Editing a minibinder against a Nonomuraea DUF5655 protein

The target was a DUF5655 domain-containing protein from Nonomuraea.

Target sequence: MDSWTVERHLDGKSAEVVGLYHRFIELAEGCGPFGYAVSKSAIVLKGTRRGFAGVVPGATGLKGFFDLRREVSDRRISRCDPYTKRLFVAQWSVSSAGDLDDEFAGWLREAYAVGQGAHLQGPPLR

Starting minibinder sequence: QEEEEEEEAVEAAANLFLRTFSVSSGSRALVKRLLRRRMRAENGLLGGEPFREEFLLDLYRSYVAEVRRERQ

All structures and changes in binding described here were computed, and none was measured.

The binder carrying E8R was predicted to associate with the target far less favorably than the starting design, which served as the baseline. In the binder's first helix, Glu8 had rested against target Thr84 and Lys85 and hydrogen-bonded to the Lys85 backbone. With arginine, the binder could not be placed reliably, so repulsion from that lysine was only a possible explanation.

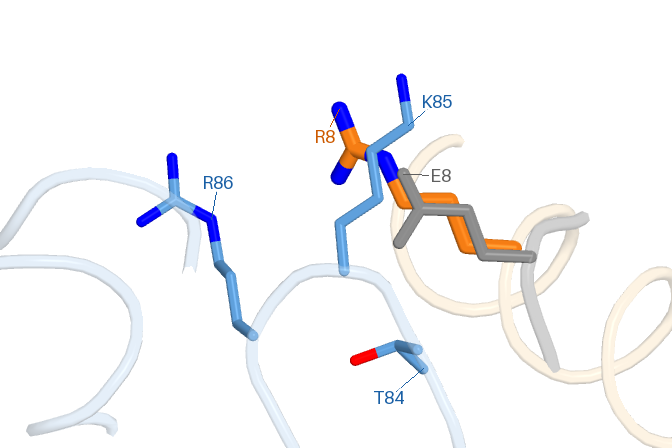
The E8R edit beside target Thr84, Lys85 and Arg86, with the old side chain gray, the new one orange and target residues blue. The close-ups each come from a single predicted structure, whose polar contacts are dashed; the discussion ignores those that don't recur across predictions.

In the predictions, E5V appeared to compromise binding. Binder Glu5, also in the first helix, had formed salt bridges with target Arg49 and Arg50 and a hydrogen bond to His119. Valine, short and nonpolar, could supply neither kind of interaction and found no lasting contact.

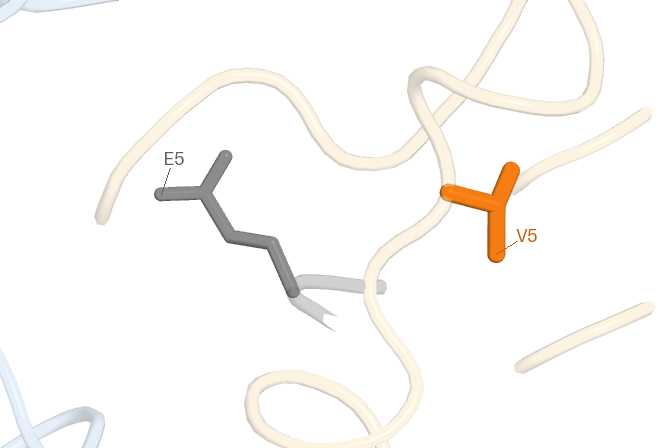
The E5V edit, with the old binder overlaid on the new pose.

Between the baseline and the E49M design, neither emerged as the better predicted binder. At this binder loop position, methionine gave up glutamate's hydrogen bonds to target Ser39 and Ser41, but still lay against Ser41, Val44 and Phe65 and reached Ala42. New hydrogen bonds from the binder backbone to target Lys46 and Gly51 may have helped offset the loss. The edit was not kept.

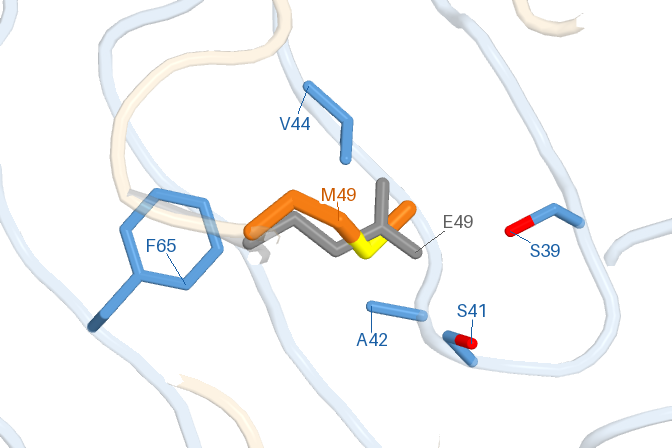
The E49M edit among target Ser39, Ser41, Ala42, Val44 and Phe65.

With E42N+N43Y, computed association was on par with the baseline, which stayed in place. At the end of the binder's second helix, residue 42 went from grazing target Ser39 to grazing Ala37. Binder residue 43 turned a faint contact with target Lys46 into a hydrogen bond, but through its backbone, leaving the new ring without an evident role.

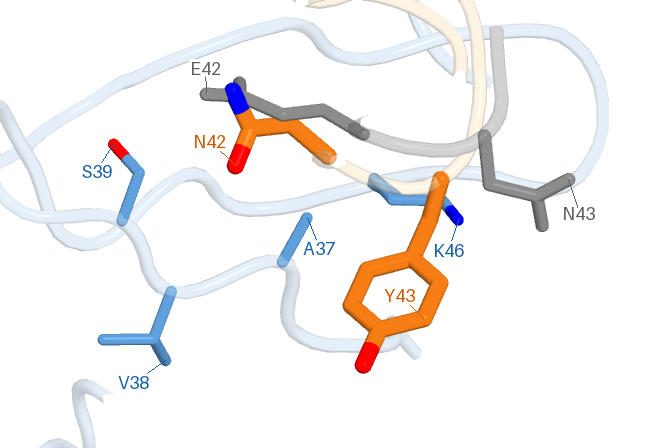
The N-to-Y and E-to-N changes of E42N+N43Y near target Ala37, Ser39 and Lys46.

G47L appeared to weaken modelled binding. The backbone of Gly47, in the binder loop, had hydrogen-bonded to target Tyr83. Leucine pressed against target Val44, Gly51 and Phe65, but that bond disappeared, as did the one from binder Glu49 to target Ser39. Accommodating its bulk may have distorted the loop.

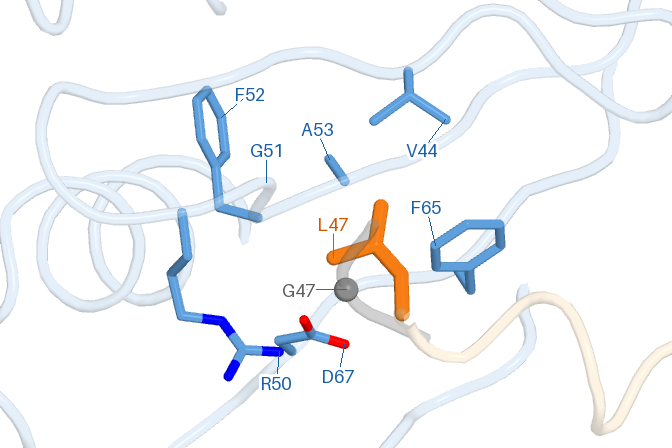
The G47L edit beside target Val44, Gly51 and Phe65.

Of the baseline and the R52T+F55Y design, the better predicted binder was the new design, which became the baseline. In the binder loop, Arg52 had touched target Val56 and Phe65 and hydrogen-bonded to the Ser41 backbone, whereas threonine retained only Phe65. Binder residue 55, in the third helix, just brushed target Ser41 with either ring. Elsewhere, binder Arg19 came near the like-charged target Arg79. These contacts did not explain the gain, and neither edit could be credited alone.

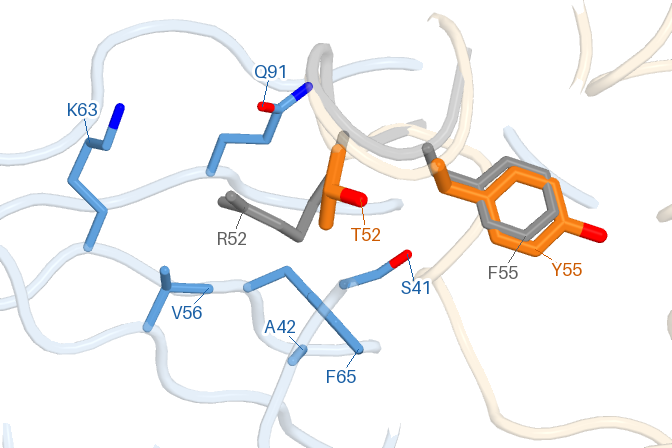
The R52T+F55Y edits near target Ser41, Val56 and Phe65.

For the binder carrying E5A+E49S, predicted association was strongly disfavored relative to the baseline, and no dependable arrangement of the complex emerged. Alanine removed the charge that had paired binder Glu5 with target Arg49 and Arg50, while serine shortened a side chain that had reached target Ser39, Ser41, Val44 and Phe65. The result agreed with E5V, though each edit's share was unknown.

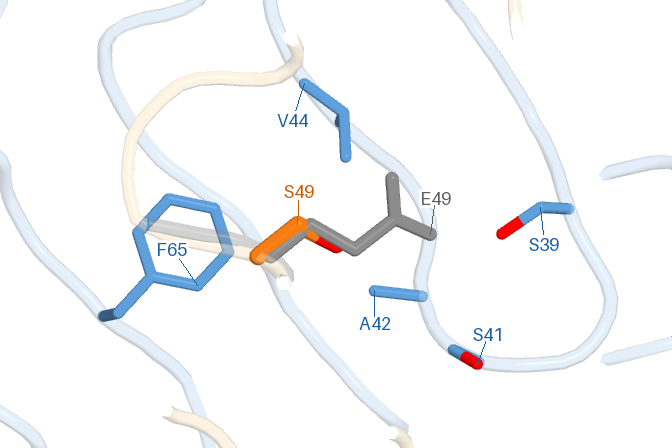
The E49S edit among target Ser39, Ser41, Val44 and Phe65.

As computed, E54H appeared to impair binding. Glu54, in the binder's third helix, had sat against target Lys40 and Ser41 and formed a salt bridge with the lysine. Histidine, which is mostly uncharged, kept both neighbors but lost the bridge, suggesting that an acidic partner for target Lys40 mattered.

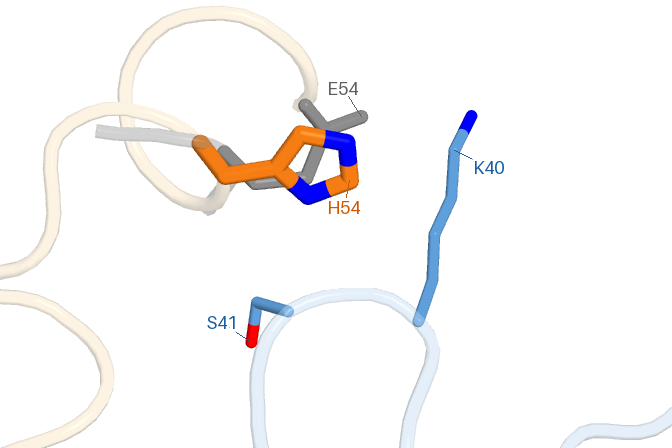
The E54H edit beside target Lys40 and Ser41.

Set against the E5Q+A12V design, the baseline was expected to bind better. Binder Gln5 left target Arg49, Arg50 and His119, hydrogen-bonding to Thr84 and touching Arg86 instead. Binder residue 12, along the same helix, met target Tyr83 as either alanine or valine. Since glutamine resembles glutamate without its charge, the missing salt bridges were a plausible cause, although valine may have contributed.

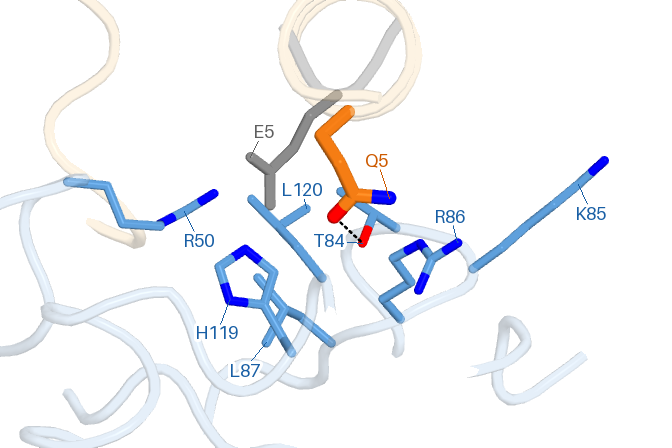
The E5Q edit near target Arg50, Thr84, Arg86 and His119.

With P50R+E53F, modelled association was far less favorable than for the baseline. Before and after, binder residue 50 only skimmed target Tyr83, and binder residue 53, in the third helix, had no consistent partner. However, packing was lost between binder Glu5 and target Arg50, and between binder Phe51 and target Asp81. The rigid proline may have shaped the loop, but the paired edits left this unresolved.

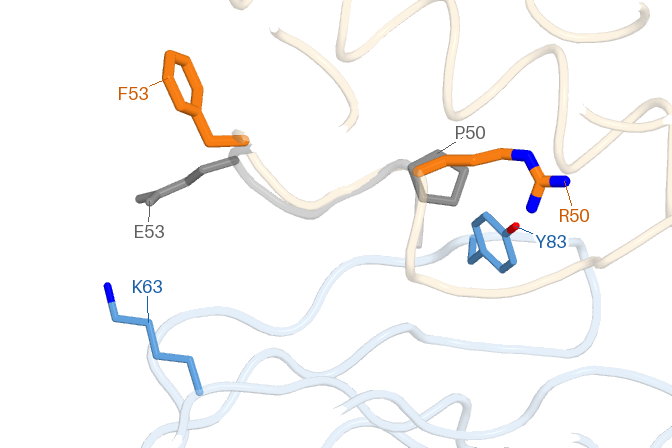
The P50R+E53F edits near target Lys63 and Tyr83.

G47S appeared to boost predicted binding greatly and was carried forward. Serine preserved glycine's backbone hydrogen bond to target Tyr83 and added contact with Gly51 and Phe65. Leucine had reached those residues too but sacrificed the bond, so the site seemed to suit a small side chain. Meanwhile, binder Asp58 took over the salt bridge to target Lys40 from binder Glu54, and binder Glu49 no longer packed against target Ser41.

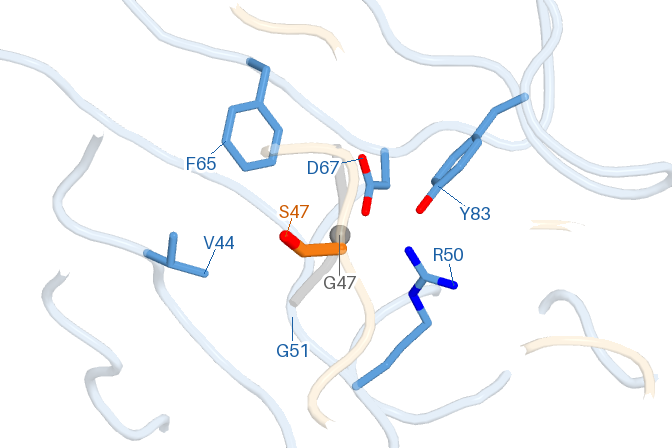
The G47S edit among target Gly51, Phe65 and Tyr83.

Of the new baseline and the Y55K design, the baseline was by far the better predicted binder. Binder Tyr55 had made only glancing contact with target Ser41, and lysine held none. Although binder Pro50 gained contact with target Phe65 and Gln91, binder Glu49 lost target Ser39 and Val44, and binder Phe51 lost target Asp81. The aromatic ring may therefore have been supporting the neighboring loop.

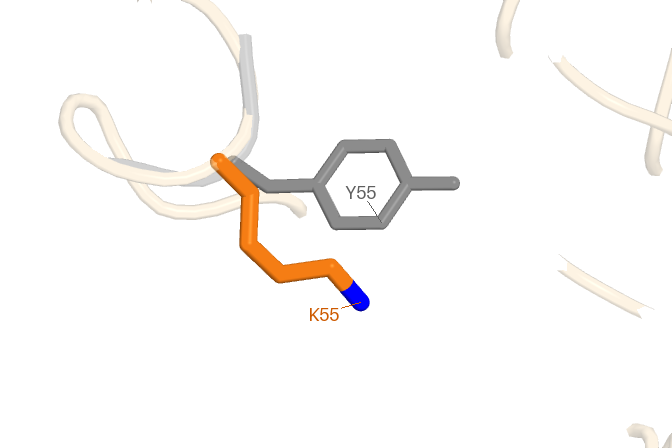
The Y55K edit, with the old binder superimposed on the new pose.

For the binder carrying A41F+F51H, computed association was disfavored relative to the baseline. Residue 41, in the binder's second helix, had no stable target contact in either form. In the binder loop, His51 retained phenylalanine's contacts with target Tyr83 and Val89 and its backbone hydrogen bond to Gln91, but lost Asp81. A more polar ring may have suited this patch less well, though A41F could not be excluded as the cause.

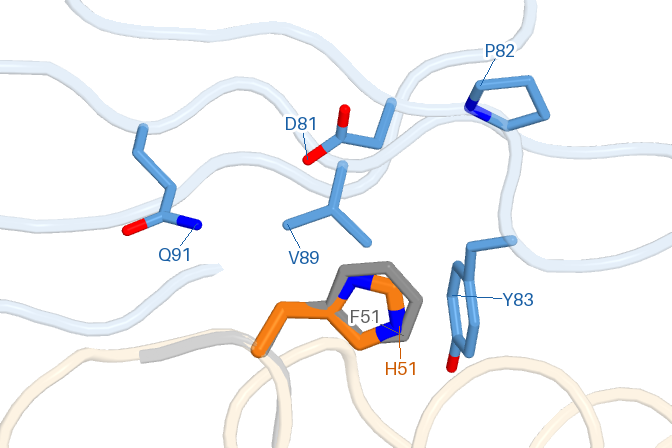
The F51H edit beside target Asp81, Tyr83, Val89 and Gln91.

In the predictions, F51M appeared to strengthen binding, and it joined the baseline. Methionine preserved the packing against target Asp81, Tyr83 and Val89 and the backbone bond to Gln91. Binder Thr52 and the backbone of binder Glu53 now engaged target Gln91 as well, and binder Glu2 gained a salt bridge to target Arg49. A flexible hydrophobic side chain perhaps let the loop settle more closely.

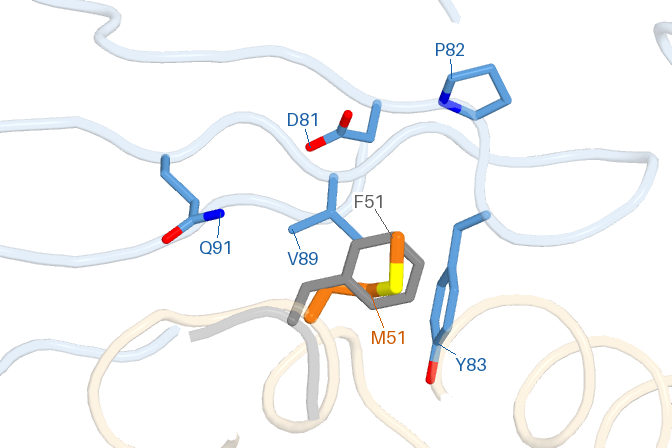
The F51M edit beside target Asp81, Tyr83, Val89 and Gln91.

Neither the E42M+E53P design nor the baseline was expected to bind better, so the baseline stood. Binder residue 42, formerly just within reach of target Ser39, now lay against Ala37 and Ser39. Binder Pro53 lost glutamate's salt bridge to target Lys63 and its backbone bond to Gln91. Nearby contacts also came and went, and the gains and losses may have cancelled.

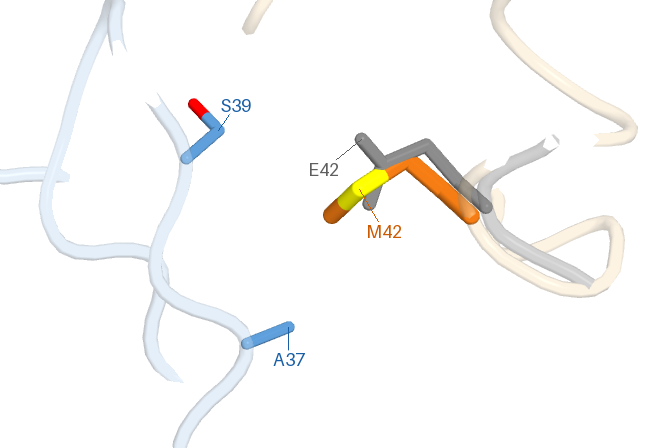
The E42M edit next to target Ala37 and Ser39.

With V23I, predicted association was level with the baseline, and the edit was not retained. Neither valine nor the slightly larger isoleucine maintained contact with the target from this binder loop position.

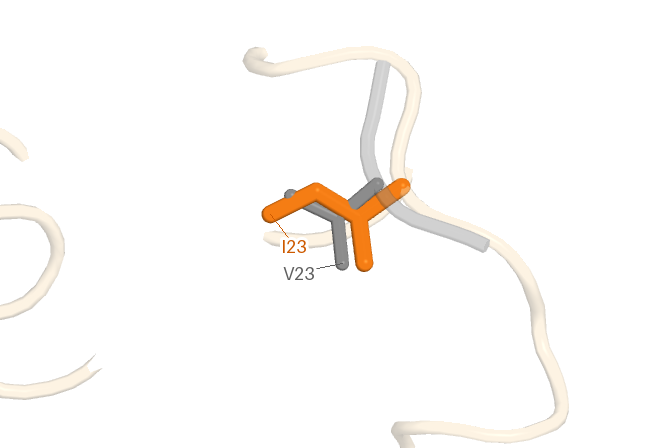
The V23I edit, with no target residue near enough to draw.

E2Q appeared neutral for modelled binding and was not adopted. Near the start of the binder's first helix, Glu2 had lain against target Arg49 and formed a salt bridge with it. Glutamine made a hydrogen bond to the same arginine, apparently an adequate substitute.

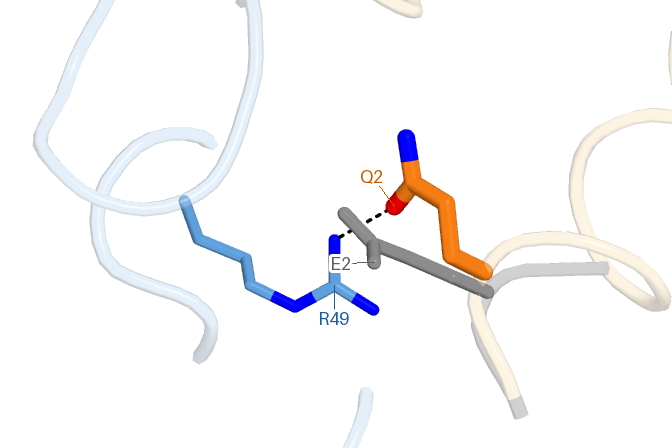
The E2Q edit beside target Arg49.

Between the baseline and the E2D design, neither had a predicted advantage, and binder Glu2 stayed. The shorter aspartate kept the salt bridge to target Arg49 without the packing, again suggesting a tolerant position.

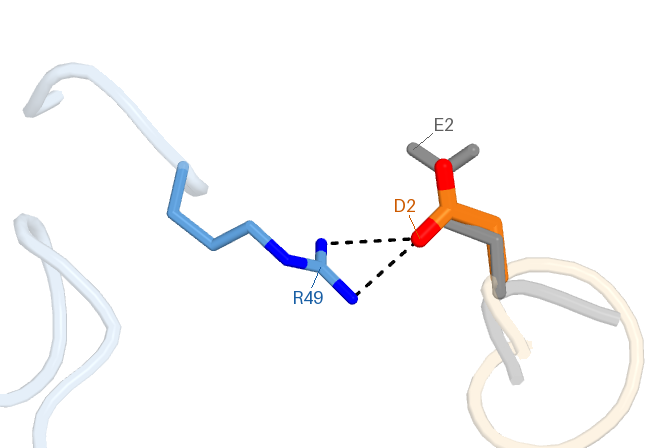
The E2D edit beside target Arg49.

The best design overall carried G47S+F51M+R52T+F55Y. It was predicted to bind far better than the starting design, with a confidently modelled interface.

Final sequence: QEEEEEEEAVEAAANLFLRTFSVSSGSRALVKRLLRRRMRAENGLLSGEPMTEEYLLDLYRSYVAEVRRERQ

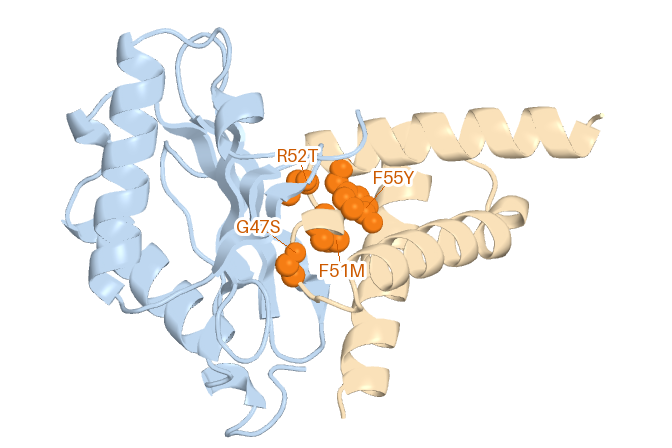
The final complex, with the target pale blue, the binder pale orange and side chains that differ from the start as orange spheres.

Taken together, the predictions favored acidic binder side chains facing the target's basic residues: Glu5 against Arg49 and Arg50, Glu8 against Lys85, and Glu54 or Asp58 against Lys40. Binder position 2 accepted glutamate, aspartate or glutamine, while binder Ala9 and Ala12 rested on target Tyr83.

The binder loop from Leu45 to Thr52 carried much of the remaining interface, with backbone hydrogen bonds to target Gly51, Asp67, Tyr83 and Gln91. Here the predictions favored a small serine at binder position 47, glutamate or methionine at 49, a flexible hydrophobic methionine at 51, and Thr52 together with the nearby Tyr55. They argued against removing the binder's negative charge at 5, reversing it at 8, placing a bulky leucine at 47 or exchanging the ring at 55 for lysine. Replacing binder Pro50 and introducing His51 also looked risky, though each was tried only alongside another edit.